User: The target is the ribonuclease P protein component from Planctomycetota.

Target sequence: MNAQNEEHSPLAETPRLTFPPHFRIRSSLDFERIYAQKARFSDPVMLIFAAPNDLPHPRIGLSVSRRHGNSVKRHRLRRLLREAFRLEQHHLPVGIDFILIPGRETATATQADYRRSLVKLAQRAAERWR

Starting binder: QEKEEIEKKIKRLARKAGGDFPEDEKSFIEDMREVASLIENKKLKRELLKAIEKYEKENDDDIAGEIIIKFYDYLDELKKQ

Modelled complex:
Amino acid sequence: MNAQNEEHSPLAETPRLTFPPHFRIRSSLDFERIYAQKARFSDPVMLIFAAPNDLPHPRIGLSVSRRHGNSVKRHRLRRLLREAFRLEQHHLPVGIDFILIPGRETATATQADYRRSLVKLAQRAAERWR
Amino acid sequence: QEKEEIEKKIKRLARKAGGDFPEDEKSFIEDMREVASLIENKKLKRELLKAIEKYEKENDDDIAGEIIIKFYDYLDELKKQ
Repeated sequence: MNAQNEEHSPLAETPRLTFPPHFRIRSSLDFERIYAQKARFSDPVMLIFAAPNDLPHPRIGLSVSRRHGNSVKRHRLRRLLREAFRLEQHHLPVGIDFILIPGRETATATQADYRRSLVKLAQRAAERWR
Repeated sequence: QEKEEIEKKIKRLARKAGGDFPEDEKSFIEDMREVASLIENKKLKRELLKAIEKYEKENDDDIAGEIIIKFYDYLDELKKQ
């Protein structure tokens, strides 16, 4: 019996870790606004820019330049960034918009590295506005 | 005026630095050089052109991030005048 875990029941719902459209930054004007805040935080895995928002949740936008390789590599990097947000979204500060940019260690960084970096950098960003 | 021209170009760079698939890396680097060329402060201009050259040679977007911040720092200084 897996009683620890109605999560494994076909009828039981586990909490969903989704990436709904309203958590995504798409407008170039939003990217401009966030960059203008000049709040940059980085490590070898990734770089973020941050700005306050008036929402009860974070939002993310992705910036994956063509310098990171072909379309297959860039799709993989976008997926790693989106999954890091999806998996860590409840550990991120609310009320902040983030631009996520891959760092230079794209060949060696794991999903866990992206998750850890995102949480660490986002917490540093939140301290900026305390 | 000249302040409005450089502000427009900096904002356009920032808009191009968003999204999933920036269209053209060489055009982006050329736009950075164009903004730097409009900077009247000679020391800052040299610093930015050197950083742009480094960004072109090294595949490290953190350098581009530094460049964008310095452009906005310059823009903020112009607005104080």

Expert: All structures and binding changes discussed here are computed predictions, not experimental observations.

User: I'm tempted to drop the binder mutant Gly19→Pro/Tyr72→Phe. Would that mean missing a better binder?

Expert: Yes, it is predicted to bind better than the starting design. Loop residue Gly19 makes backbone hydrogen bonds with the target's Leu62 and Val64, whereas proline packs against the target's Arg26 and Phe31. In helix 4, Phe72 keeps tyrosine's contacts with the target's Tyr35, Ala36 and Lys38, so the hydroxyl seems dispensable. Either replacement could be responsible, and both carry forward as the reference for comparison.

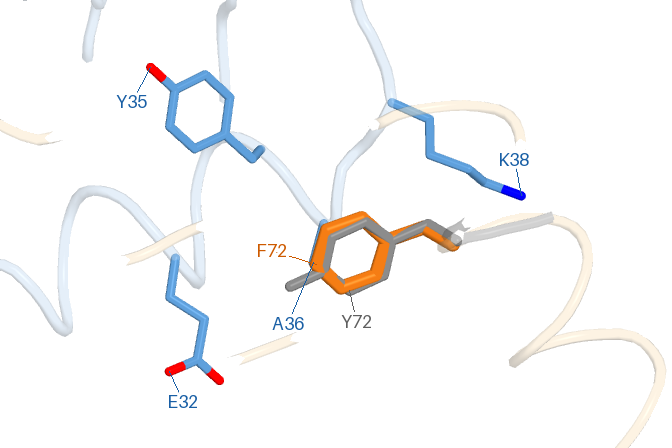
Tyr72→Phe beside the target's Glu32, Tyr35, Ala36 and Lys38, with the old side chain gray, the new one orange and target residues blue. In every panel, a dashed line is a polar contact in that particular model; the text goes by what most predictions agree on, which may be fewer bonds.

User: Does Pro22→Asp/Asn59→Leu bind more tightly or more loosely than the reference?

Expert: Neither; predicted binding is about the same, so the reference stays. Like proline, loop residue Asp22 only grazes the target's Arg66, though it also brushes Arg74. Leu59 loses asparagine's packing and hydrogen bond with the target's Arg67. The binder's Glu25 and Tyr55 also lose contacts there, but its Asp61 gains a salt bridge to that arginine, perhaps compensating.

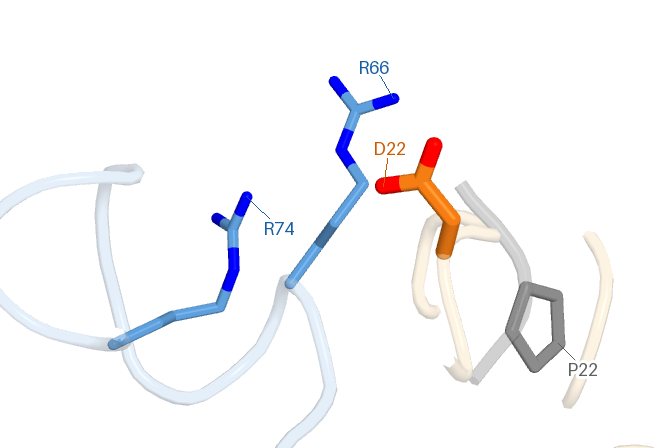
Pro22→Asp with the target's Arg66 and Arg74.

User: Would Ala14→Glu/Asp76→Glu hurt the binder's grip?

Expert: Yes, predicted binding weakens sharply, and no reliable bound arrangement emerges. In the reference, Ala14 in helix 1 nestles against the target's Glu32 and Tyr35, while Asp76 in helix 4 pairs with the target's Lys38. Glutamate at 14 may crowd that spot and repel Glu32, though the longer acid at 76 could contribute.

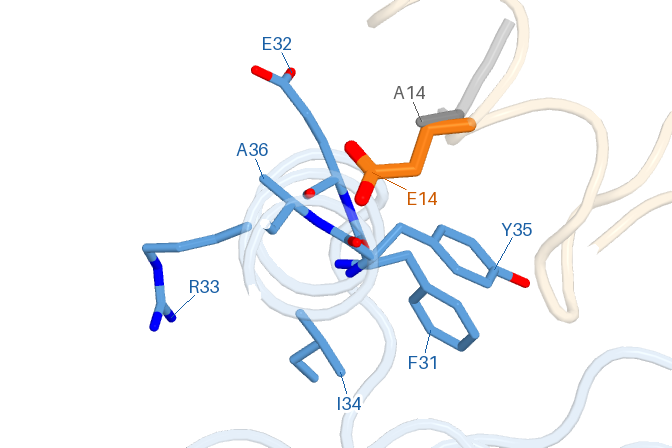
Ala14→Glu laid onto the reference's pose, near the target's Glu32, Tyr35 and Ala36.

User: Classify the effect of Lys11→Tyr/Asp62→Trp on affinity: enhancing, neutral or detrimental?

Expert: Strongly detrimental, by prediction. Tyr11 in helix 1 rests on the target's Glu32 as lysine does, but without the complementary charge. In helix 4, Asp62 forms a salt bridge with the target's Arg40 and a hydrogen bond with Ser42. Tryptophan trades these for packing on the target's Ser42, Met46, Leu47 and Ile101 to Gly103, plus hydrogen bonds to the backbone there. The binder's Ala17, Pro19 and Asp61 also lose contacts, suggesting that the bulky ring shifts the fit.

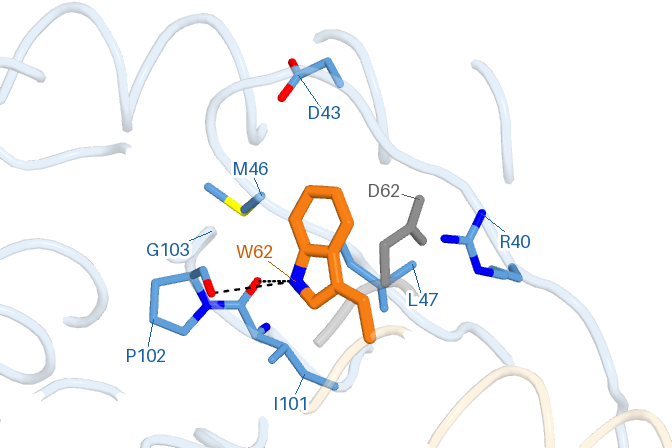
Asp62→Trp among the target's Arg40, Met46, Leu47, Ile101 and Pro102.

User: How does Glu56→Tyr/Phe72→Val change affinity?

Expert: It probably lowers it greatly, and the mutant cannot be placed on the target with confidence. Glu56 in helix 3 only skims the target's Arg67, whereas Phe72 lies against the target's Tyr35, Ala36 and Lys38. A small, branched valine plausibly leaves that surface uncovered, although the effect of Tyr56 cannot be separated.

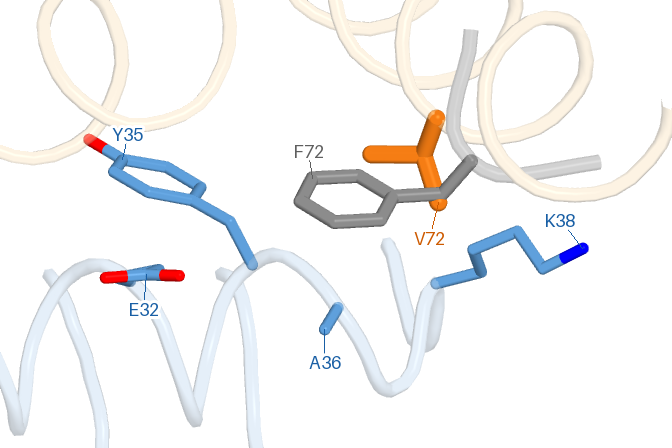
Phe72→Val facing the target's Tyr35, Ala36 and Lys38.

User: Imagine a mutant differing from the reference only by Asn59→Gln/Phe72→Met. How would its affinity compare?

Expert: Its predicted affinity is much lower. Gln59 still touches the target's Arg67 but loses the hydrogen bond to its backbone. Met72 reaches the same target residues as phenylalanine, and the binder's Ile68 gains contact with the target's Phe49. Since Leu59 loses that hydrogen bond too without an overall penalty, I suspect position 72, where a flexible chain may substitute poorly for a flat ring.

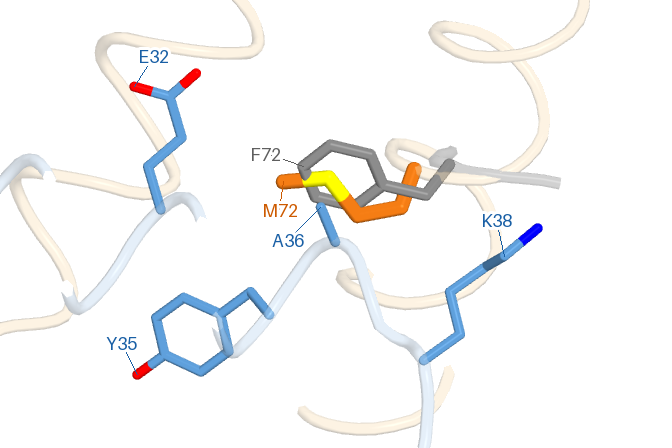
Phe72→Met with the target's Tyr35, Ala36 and Lys38.

User: Would I miss a better binder by dropping Asp60→Glu/Asp61→Glu?

Expert: No, predicted binding declines steeply. At the entry to helix 4, Glu60 turns a glancing contact with the target's Arg104 into a salt bridge. Glu61 keeps aspartate's contacts with the target's Ser65 and Ile101 and adds packing on Arg67 and His68, but no longer hydrogen-bonds to His68. The binder's Asp62 also loses its bond to the target's Ser42. The charges are unchanged, so side-chain length seems to matter here.

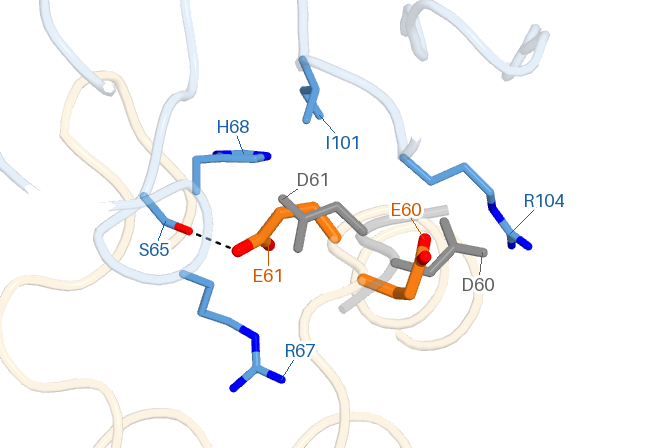
Asp60→Glu/Asp61→Glu with the target's Ser65, Arg67, His68, Ile101 and Arg104.

User: Is binding tighter or looser with Glu25→Ala/Asp62→Glu?

Expert: Looser, in the prediction. Ala25 in helix 2 still touches the target's Arg67 but cannot form glutamate's salt bridge. Glu62 keeps the side-chain links to the target's Arg40 and Ser42 while losing a backbone hydrogen bond to Arg40, and the binder's Pro19 slips off the target's Arg26. Either the missing charge or the longer acid could explain the decline.

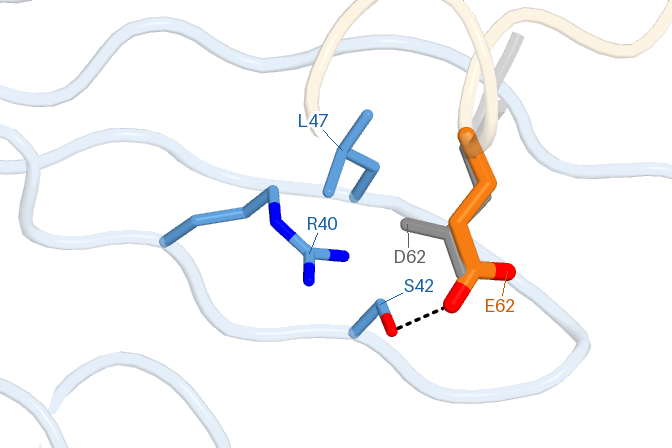
Asp62→Glu beside the target's Arg40, Ser42 and Leu47.

User: Would Glu23→Ala/Ile29→Thr weaken the hold on the target?

Expert: No, binding is expected to hold steady, and the reference stays. Loop residue 23 hydrogen-bonds to the target's Arg66 through its own backbone, so alanine preserves that link and adds some packing. Ile29 in helix 2 hardly reaches the target's Arg67, and threonine makes no lasting contact. Neither original side chain seems important to the interface.

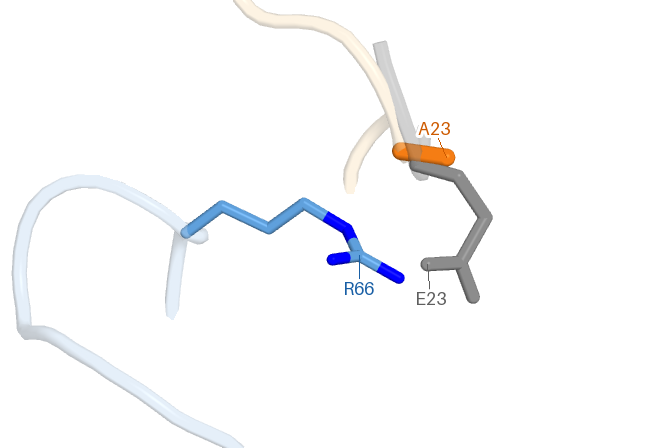
Glu23→Ala next to the target's Arg66.

User: Is Phe21→Gln/Ile68→Met enhancing, neutral or detrimental?

Expert: Neutral, as modelled, so neither replacement is kept. Loop residue Phe21 rests on the target's Ser65, while glutamine only brushes Ser63 and Arg66. In helix 4, Met68 covers the target's Tyr35 as isoleucine does. Position 21 apparently can do without its ring, and position 68 accepts another nonpolar chain.

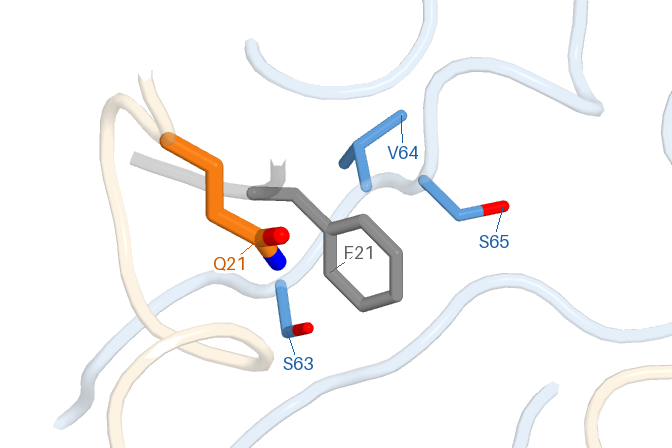
Phe21→Gln near the target's Ser63, Val64 and Ser65.

User: What does Glu56→Trp/Phe72→Ile do to affinity?

Expert: It probably lowers it drastically, with no dependable model of the complex. Glu56 has only its marginal contact with the target's Arg67 to lose, but isoleucine removes the ring lying on the target's Tyr35, Ala36 and Lys38. Alongside valine and methionine, this suggests that hydrophobicity alone is insufficient at 72, though each comes with a second replacement.

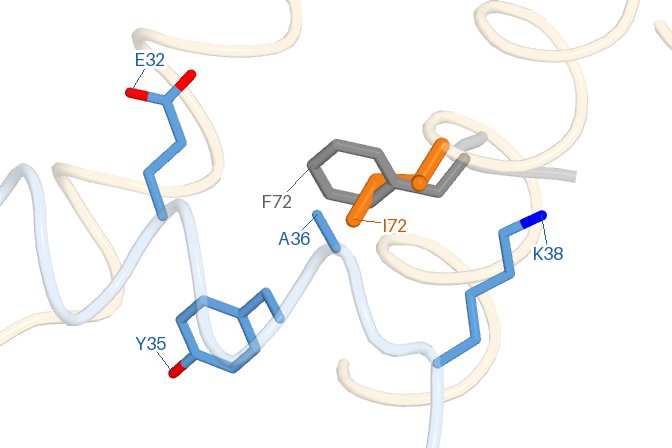
Phe72→Ile against the target's Tyr35, Ala36 and Lys38.

User: Suppose the only difference is Ala14→Leu/Ala17→Ser. How does affinity compare?

Expert: It is predicted to be far below the reference's, and the binding position becomes uncertain. Both helix 1 alanines sit against the target's Tyr35, and Ala17's backbone hydrogen-bonds to that tyrosine and the target's Ser63. Leucine, like glutamate, may be too large at 14, while serine puts a polar group into a close contact. Either could disrupt the fit.

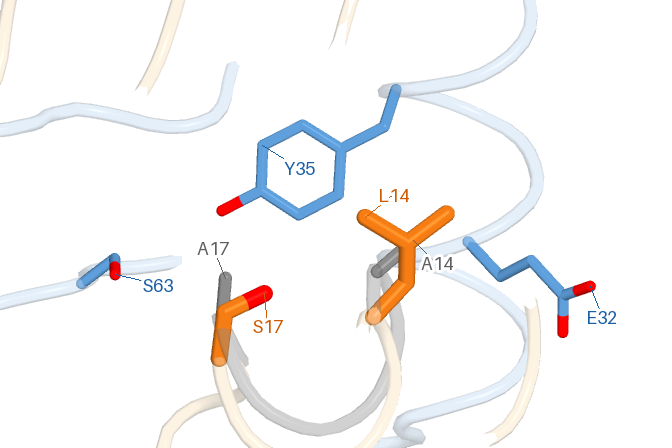
Ala14→Leu/Ala17→Ser with the target's Glu32, Tyr35 and Ser63.

User: If I leave out Pro22→Asp/Ile69→Val, am I passing over a better binder?

Expert: Yes, it is predicted to bind better and becomes the reference. Where proline only grazes the target's Arg66, Asp22 now makes a backbone hydrogen bond to it and a salt bridge with the target's Arg74. Val69 in helix 4 keeps isoleucine's packing on the target's Lys38, Arg40 and Phe49. The new charge pair is a plausible cause, but Asp22 brings no gain alongside Leu59, so the credit stays with both replacements.

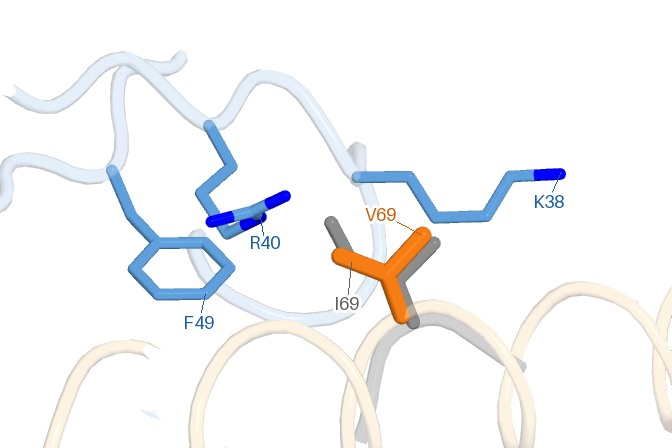
Ile69→Val with the target's Lys38, Arg40 and Phe49.

User: Does Phe21→Ile/Asp62→Trp bind more tightly or more loosely than this reference?

Expert: Much more loosely, the predictions say. Ile21 loses phenylalanine's contact with the target's Ser65. Trp62 again spreads over the target's Met46, Leu47 and Ile101, giving up the Arg40 salt bridge and Ser42 hydrogen bond. Because the Gln21 mutant tolerates losing the Ser65 contact, tryptophan is the likelier cause.

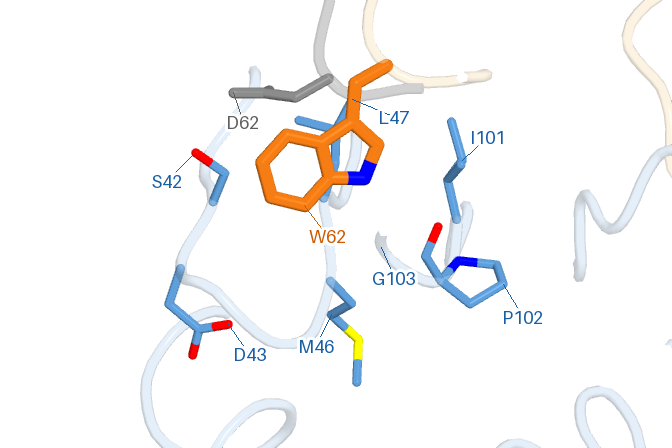
Asp62→Trp near the target's Ser42, Met46, Leu47 and Ile101.

User: Would Arg12→Lys/Asp62→Trp hurt binding?

Expert: Yes, severely, by prediction. Neither arginine nor lysine at 12 in helix 1 makes lasting contact with the target. Trp62 packs along the target's Ser42 to Pro44, Met46, Leu47 and Gly103, again abandoning Arg40. With such a mild partner replacement, this is the clearest sign that extra nonpolar contact cannot replace the small acid.

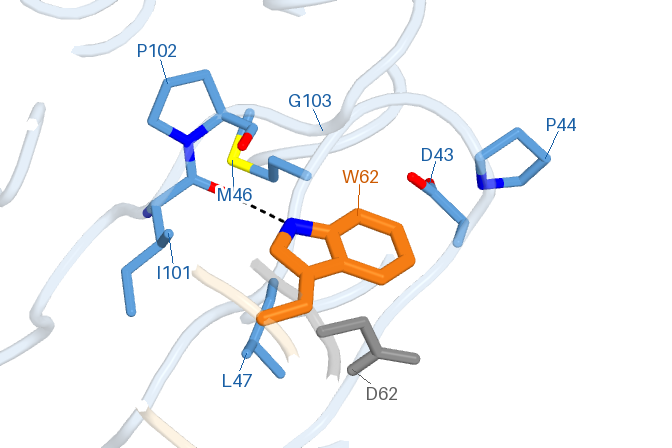
Asp62→Trp with the target's Asp43, Pro44, Met46, Leu47 and Gly103.

User: How would you classify Lys11→Arg/Asn59→Leu: enhancing, neutral or detrimental?

Expert: Neutral, as computed, so the reference stays. Arg11 adds a salt bridge to lysine's packing on the target's Glu32. Leu59 touches the target's Arg67 without asparagine's hydrogen bond. The binder's Glu25, Tyr55 and Glu58 lose polar links to that arginine, while its Asp61 gains one. These gains and losses may cancel.

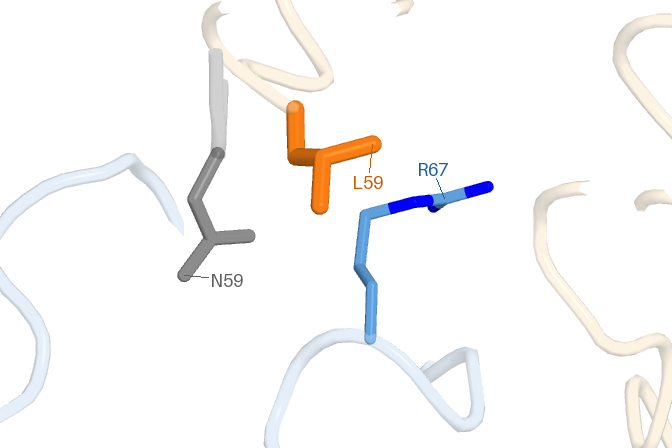
Asn59→Leu beside the target's Arg67.

User: Which design comes out best overall?

Expert: The one carrying Gly19→Pro/Pro22→Asp/Ile69→Val/Tyr72→Phe, which is predicted to bind far better than the start, with a confidently modelled interface.

Final binder: QEKEEIEKKIKRLARKAGPDFDEDEKSFIEDMREVASLIENKKLKRELLKAIEKYEKENDDDIAGEIIVKFFDYLDELKKQ

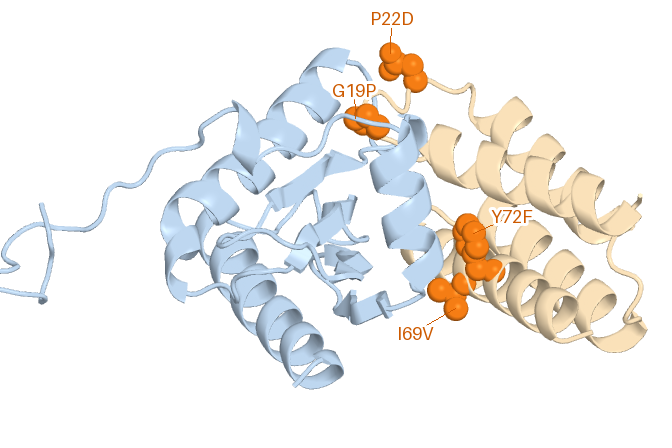
The whole final complex, with the target pale blue, the binder pale orange and side chains that differ from the start as orange spheres.

User: What does this target want from a binder?

Expert: The predictions favor close packing around the target's Tyr35: alanines at binder positions 14 and 17, a nonpolar chain at 68 and an aromatic ring at 72. Pro19 against the target's Arg26 and Phe31, and Val69 against its Lys38, Arg40 and Phe49, extend that packing.

They also favor acids facing the target's basic residues: binder Asp22 toward Arg74, Glu25 toward Arg67, Asp62 toward Arg40, and Asp73 and Asp76 toward Lys38. Binder positions 21, 23, 29 and 59 appear more forgiving. Since all replacements come in pairs, individual preferences are inferences, but the predictions argue against enlarging Ala14, removing the ring at 72, lengthening the aspartates at 60 to 62 and, especially, placing tryptophan at 62.